Design review of a nanobody against bis(5'-nucleosyl)-tetraphosphatase

The target is the asymmetrical bis(5'-nucleosyl)-tetraphosphatase from Clostridiaceae.

Target sequence: MGIQFGQEREKSYGAVIINEKKEFLLIRHKNGGHWDFPKGHKEAGESSKETALREVLEETGLTVRLIEGFKEKSRYSPKPGVEKTVTFYLGFSMGEVQIQEEEILDFEYLTYDEAKARITFKESKSIIASAKQFIDTYLQSNED

Starting nanobody, numbered sequentially along the chain: EVQLVESGGGLVQAGGSLRLSCVASGILLSKVIMAWYRQPPGNERDWVATIYRSILKYADSVKGRFTVSRDNAKNTLYLQMNSLEPEDTATYYCWDVNRDIWGQGTLVTVSS

The predicted pose of the binder on its target:
């Protein structure tokens, strides 16, 4: 007796990235022209955090100091028969942006409102909203 | 537990070369994102280069002159600096990005 699932599951890991001005980094993928966060698939021997940091480095040239306490997931179907879950961390960027031109068309640091409007997919709009709330709470705690 | 120790700094004339080393303990350099930063006297730390597995990224100011490499058997990260200029004068640090751990730094002085 065979068990066949009609749904393929895909997992990716990435990060919401902010700079010292609290602007959010978005990248535009060549495939489809979508504006989103950097993300990608895990490689052998990596943890979820290591994957996120590597994908950011690979696609944008940046390193990221992750902020503890933020880990959010989006879930969607990119095509029939596939369910994709993306886990996002949050961190401050360090270094100079050097996009991976083979796969990335463009990048921009944007205010929250601009970034939310620019993001292509509603699931990533939900992610940036969670990140904004978290950052505002984080900054409020540090003002004391 | 995790320790990074830079060495190889010193005084060198403009146009010269120098190789810095960063010896790691408590981690495997092959499995973490590592970076070189430098801090010129009286200034902020500036990014120099990043290495992870086969991914290498360099600041525009050092491209073509500096090369990062790693010796996994010695668990040592290297920064080869060629065609040095007085503006390269700085304390150079290696950084374990994943753990946010810095070495103590090694001073490079480039005289004109």
């Amino acid at each position: 007796m065979g068990i066949q699932f009609g749904q393929e599951r895909e997992k990716s890991y990435g990060a919401v990235i902010i700079n010292e001005k609290k602007e959010f980094l978005l990248i535009r993928h060549k495939n489809g022209g979508h504006w989103d966060f950097p993300k990608g698939h895990k490689e052998a021997g990596e943890s979820s955090k290591e994957t996120a940091l590597r994908e950011v480095l690979e696609e944008t040239g940046l390193t990221v100091r992750l902020i503890e306490g933020f880990k959010e997931k989006s879930r969607y179907s990119p095509k029939p028969g596939v369910e994709k879950t993306v886990t996002f961390y949050l961190g401050f960027s360090m270094g100079e942006v050097q996009i991976q031109e083979e796969e990335i068309l463009d990048f921009e640091y944007l205010t929250y409102d601009e970034a939310k409007a620019r993001i292509t997919f509603k699931e990533s709009k939900s992610i940036i909203a969670s990140a904004k709330q978290f950052i505002d709470t984080y900054l409020q705690s540090n003002e004391d | 537990e995790v320790q990074l120790v830079e060495s190889g700094g010193g005084l060198v004339q403009a146009g010269g070369s120098l190789r810095l080393s960063c010896v790691a303990s408590g981690i495997l350099l092959s499995k973490v994102i590592m970076a070189w930063y430098r801090q010129p006297p009286g200034n902020e730390r500036d990014w120099v280069a990043t290495i992870y597995r086969s991914i290498l990224k360099y600041a525009d100011s050092v491209k073509g002159r500096f090369t990062v490499s790693r010796d996994n058997a010695k668990n040592t990260l290297y920064l080869q600096m060629n065609s040095l200029e007085p503006e390269d004068t700085a304390t150079y640090y290696c950084w374990d990005v994943n753990r946010d751990i810095w070495g103590q730094g090694t001073l490079v002085t480039v005289s004109s």

All complexes described here are computer models, and the binding outcomes drawn from them are predictions, not measurements.

The first variant carries Y52W in the binder's CDR2, and its predicted binding is much weaker than that of the starting design. The original tyrosine hydrogen-bonds to target E46 and rests against target R54. With tryptophan, the nanobody can no longer be placed reliably on the target, perhaps because the larger ring does not fit. The starting design remains the parent, the best design so far and the base for further substitution.

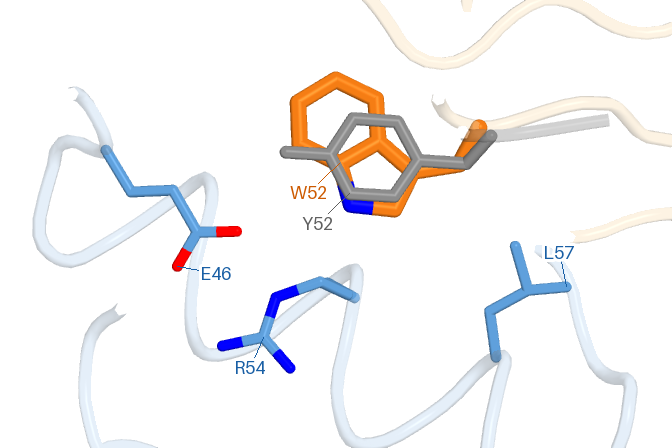
Binder Y52W beside target E46, R54 and L57, with the old side chain in gray, the new one in orange and target residues in blue. In every panel, a dashed line is a polar contact in that particular model; some don't hold up in repeat predictions, and the text doesn't count them.

V97I, in CDR3, is computed to be unfavorable. The parent's valine lies against target T63, while the variant has no dependable binding arrangement. Isoleucine keeps the branched, nonpolar character and adds only one carbon, which suggests that there is little spare room here.

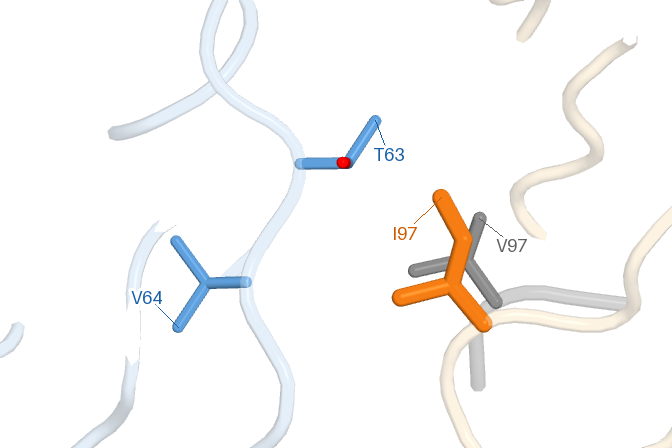
Binder V97I with target T63 and V64.

With R53T in CDR2, predicted affinity is essentially unchanged. The binder's arginine forms a salt bridge with target E43 but also sits near the positive charge of target R54. Threonine makes no lasting contact with the target. Losing an attraction and a repulsion together may roughly balance out in this parent, which keeps its arginine.

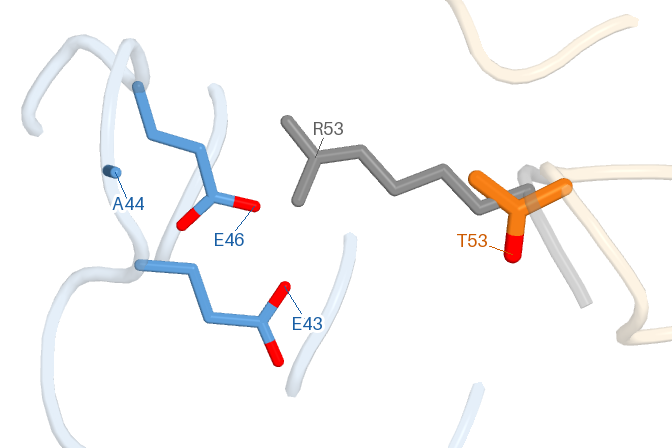
Binder R53T near target E43, A44 and E46.

The CDR2 substitution Y52Q lowers predicted affinity. Glutamine can form hydrogen bonds, as the tyrosine does with target E46, but it has no ring to lay against target R54, and the modeled complex becomes uncertain. A polar group alone seems insufficient at this position, and the tyrosine stays.

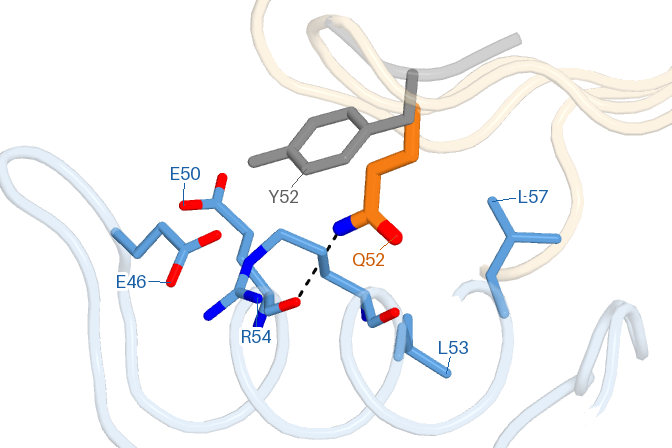
Binder Y52Q among target E46, E50, L53, R54 and L57.

Back in CDR3, V97L gives weaker predicted binding. The valine's contact with target T63 gives way to a complex with no clear docking position. Leucine is the same size as isoleucine but branches farther from the backbone, so the shared extra bulk is a likelier problem than the branch point. The parent keeps its valine.

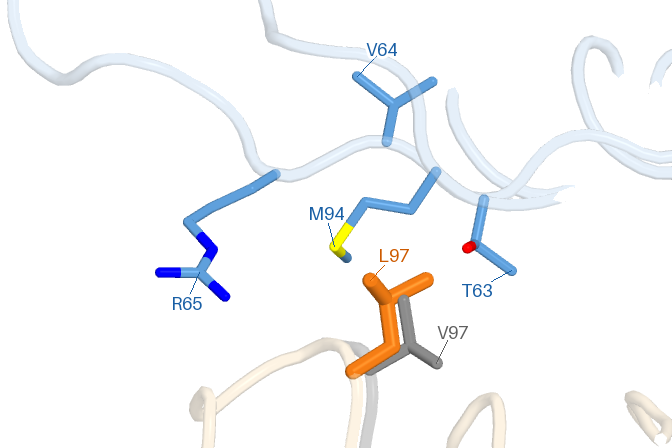
Binder V97L alongside target T63, V64, R65 and M94.

For K57L, in CDR2, predicted binding is much stronger. Both the lysine and the leucine sit against target G61, in a loop, and binder W95 gains a contact with target T63. Glycine leaves the backbone exposed, and a compact nonpolar side chain may cover it better than a flexible one whose charge needs water. The K57L variant becomes the parent.

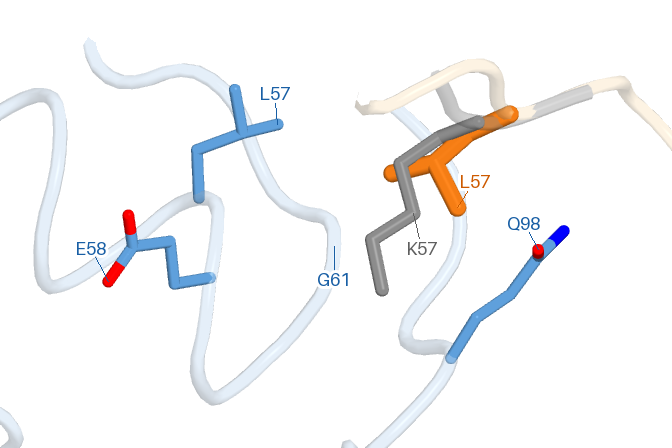
Binder K57L with target L57, E58, G61 and Q98.

On this parent, R53I is computed to be unfavorable. The salt bridge from the binder's arginine to target E43 disappears, and isoleucine finds no stable partner. Binder W102 picks up a contact with target M94, apparently too little to compensate. In this parent the arginine shows no close approach to target R54, so removing it may cost an attraction without relieving a repulsion. The substitution is dropped.

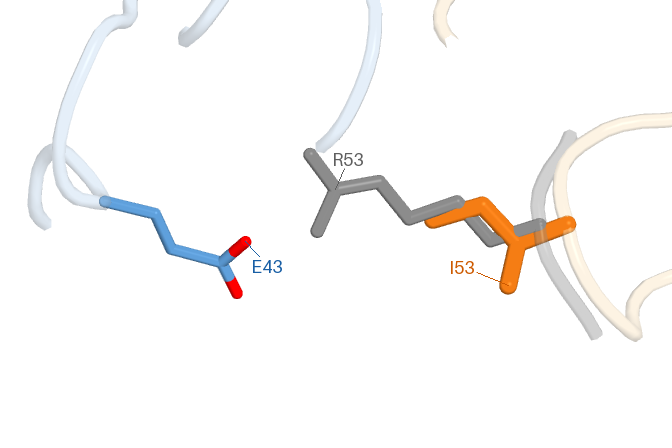
Binder R53I and target E43.

Y52H gives higher predicted affinity. In the current parent, the tyrosine lies against R54 and L57 on a target helix, and histidine touches the same residues, so the contacts do not explain the gain. One possibility is that a smaller ring, still flat and polar, fits this partly charged surface more comfortably. The parent is now K57L/Y52H.

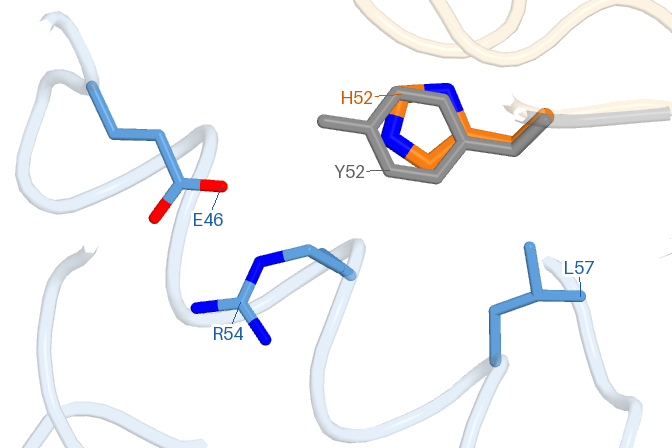
Binder Y52H beside target E46, R54 and L57.

With W95M in CDR3, predicted binding is weaker. The tryptophan spans target T63, R65 and M94, whereas methionine reaches only M94. Binder Y37, in the framework, also loses its contact with target M94. The broad, rigid ring appears to bridge neighboring target loops in a way that a slender, flexible side chain cannot, even though both are hydrophobic. The tryptophan is retained.

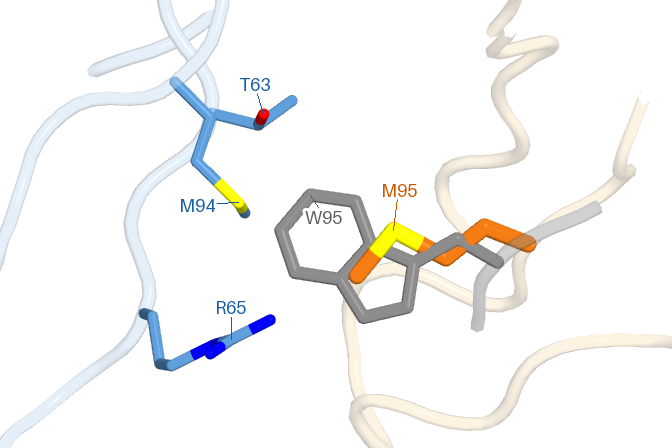
Binder W95M with target T63, R65 and M94.

The CDR1 substitution I33D is computed to be strongly unfavorable. The parent's isoleucine nestles against L53 and L57 on the target helix, and with aspartate the model finds no convincing way to dock the nanobody. A carboxylate pressed against leucines would give up water without gaining a polar partner, which probably accounts for much of the loss. The parent is unchanged.

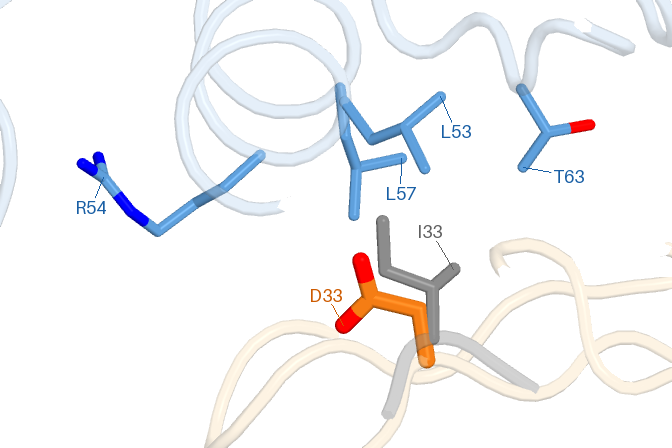
Binder I33D, overlaid on the parent's pose, with target L53, R54, L57 and T63.

For H52K, predicted affinity is much lower. The binder's histidine rests on target R54 and L57, while the lysine variant cannot be positioned with any certainty. Lysine removes the ring and would bring a full positive charge close to the target arginine, and either change could contribute. Histidine stays in the parent.

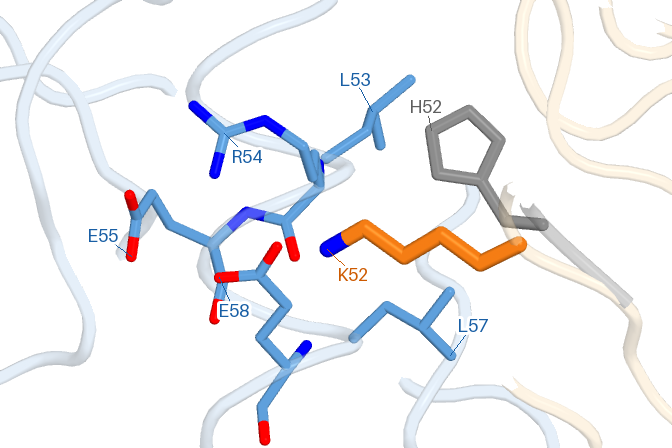
Binder H52K, superimposed on the parent's pose, near target L53, R54, E55, L57 and E58.

I33L makes predicted binding much weaker. In place of the isoleucine's contacts with target L53 and L57, there is again no well-defined complex. Leucine matches isoleucine in size and nonpolar character and differs in where it branches. This suggests that the site reads shape closely and that hydrophobicity alone is not enough. The variant is set aside.

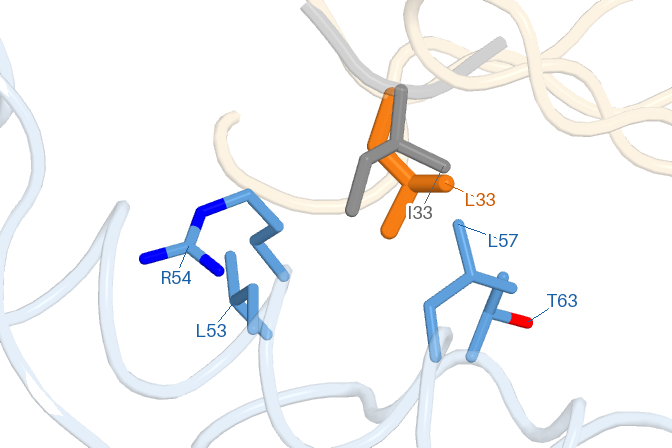
Binder I33L, placed in the parent's pose, with target L53, R54, L57 and T63.

The variant with H52F has lower predicted affinity. Phenylalanine touches target R54 and L57 just as histidine does. Elsewhere, binder I55 loses contact with target E58, and binder E44 comes near the like charge of target E20. These shifts may contribute, or the position may prefer a ring with a polar atom, and the contacts cannot separate the explanations. The parent keeps H52.

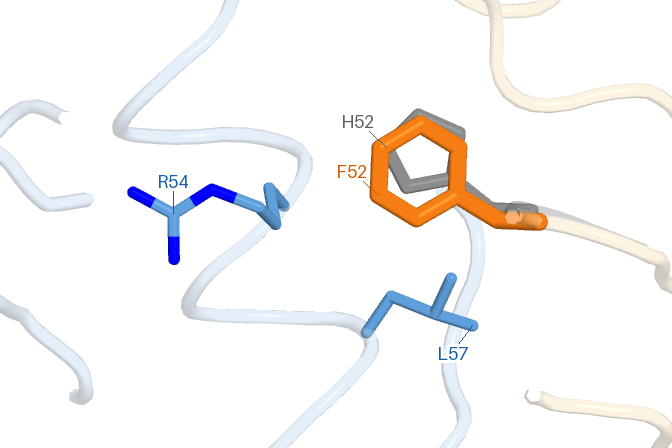
Binder H52F against target R54 and L57.

D100S, in CDR3, is computed to be unfavorable. The parent's aspartate lies against target R65, with which it forms a salt bridge in the starting design, while serine only grazes that arginine. The shorter, neutral side chain probably gives up both contact and electrostatic attraction, and the aspartate is kept.

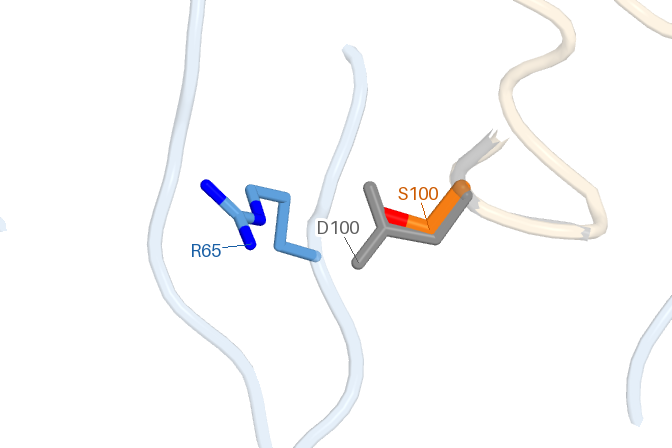
Binder D100S and target R65.

With I33V, predicted affinity is much lower. Valine preserves the branch near the backbone but is a carbon shorter than the isoleucine that meets target L53 and L57, and the nanobody's placement becomes unreliable. Together with the aspartate and leucine variants, this implies that the position needs the length, shape and nonpolar surface of isoleucine all at once. I33 remains.

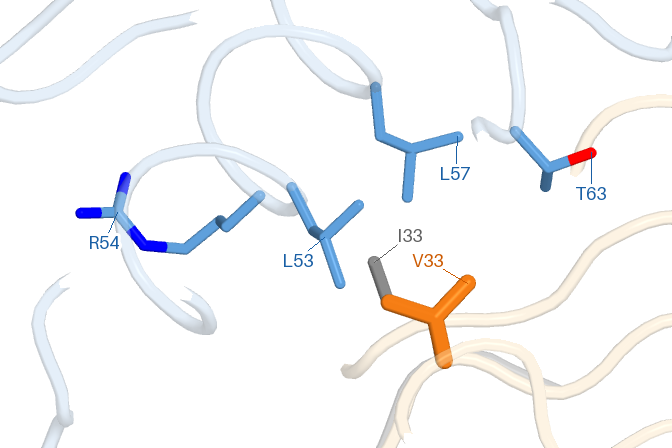
Binder I33V beside target L53, R54, L57 and T63.

N98F, in CDR3, is computed to be favorable. The asparagine touches only target L53, while phenylalanine covers both L53 and E50 on the helix. Binder W95 gains a contact with target V64, and binder V97 gains one with target L53. In exchange, binder H52 loses target R54, and binder I55 loses target L57 and E58. The ring plausibly extends the nonpolar cover over target L53, and a closer fit of CDR3 seems to outweigh what CDR2 gives up. The parent becomes K57L/Y52H/N98F.

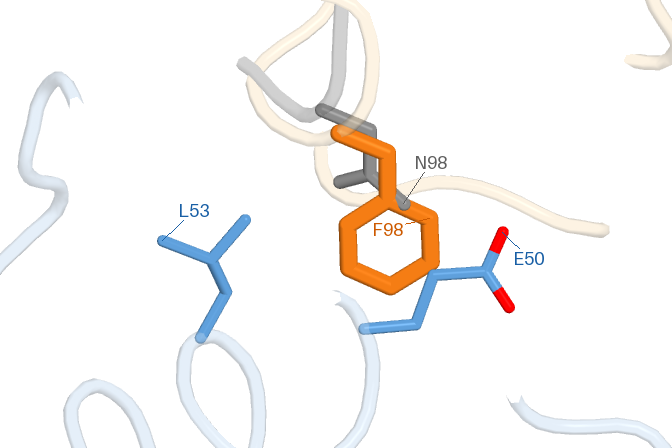
Binder N98F with target E50 and L53.

For R53S, predicted binding is much weaker. In this parent, the binder's arginine forms salt bridges with both E43 and E46 of the target, despite lying near target R54, and serine holds no consistent contact. The rest of the interface shifts as well. Binder H52, I55 and W95 regain target R54, E58 and M94, respectively, while binder W47, T50 and W95 lose target Q98, T63 and V64. Threonine at this position makes little difference in the starting design, so the arginine may matter more now that it engages both glutamates, although the replacement also differs. The arginine stays.

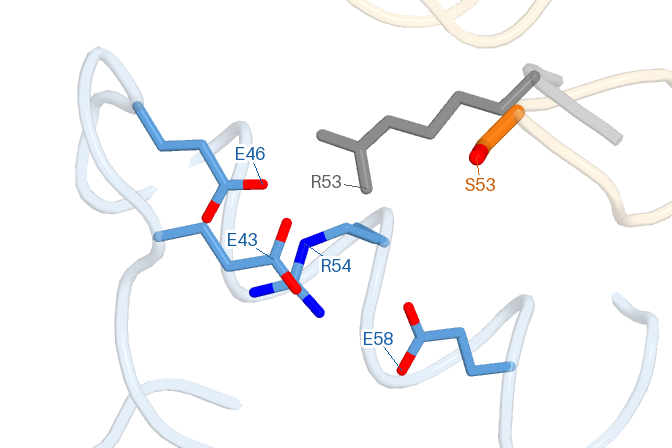
Binder R53S among target E43, E46, R54 and E58.

The best design overall is K57L/Y52H/N98F. Its predicted binding is much stronger than that of the starting nanobody, and its interface is modeled with confidence.

Final nanobody sequence: EVQLVESGGGLVQAGGSLRLSCVASGILLSKVIMAWYRQPPGNERDWVATIHRSILLYADSVKGRFTVSRDNAKNTLYLQMNSLEPEDTATYYCWDVFRDIWGQGTLVTVSS

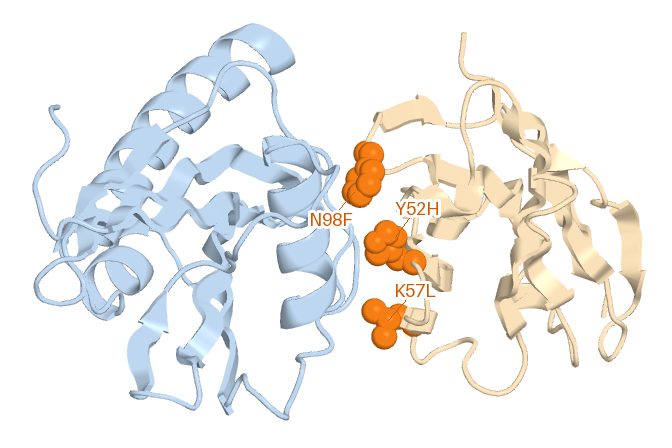
The whole final complex, with the target in pale blue, the binder in pale orange and the K57L/Y52H/N98F side chains as orange spheres.

Against this target, the predictions favor a closely fitted nonpolar surface over target L53 and L57 and the neighboring loop from G61 to R65. On the binder, that means isoleucine at 33, valine at 97, a broad tryptophan at 95 and phenylalanine at 98. Leucine at binder position 57, over target G61, brings the largest predicted gain, and position 52 does best with the small polar ring of histidine. Complementary charges complete the interface, with binder R53 facing target E43 and E46 and binder D100 beside target R65. Binder Y37, W47, T50, Y58 and D60 also contact the target loops, but their preferences are untested.

The predictions disfavor a charge or even a small change of shape at binder position 33, extra bulk at 97 and a slimmer side chain at 95. At 52, they argue against an oversized ring, a wholly nonpolar ring or a flexible chain, especially a positive one. They also favor keeping the charges at 53 and 100, even though the arginine looks dispensable in the starting design.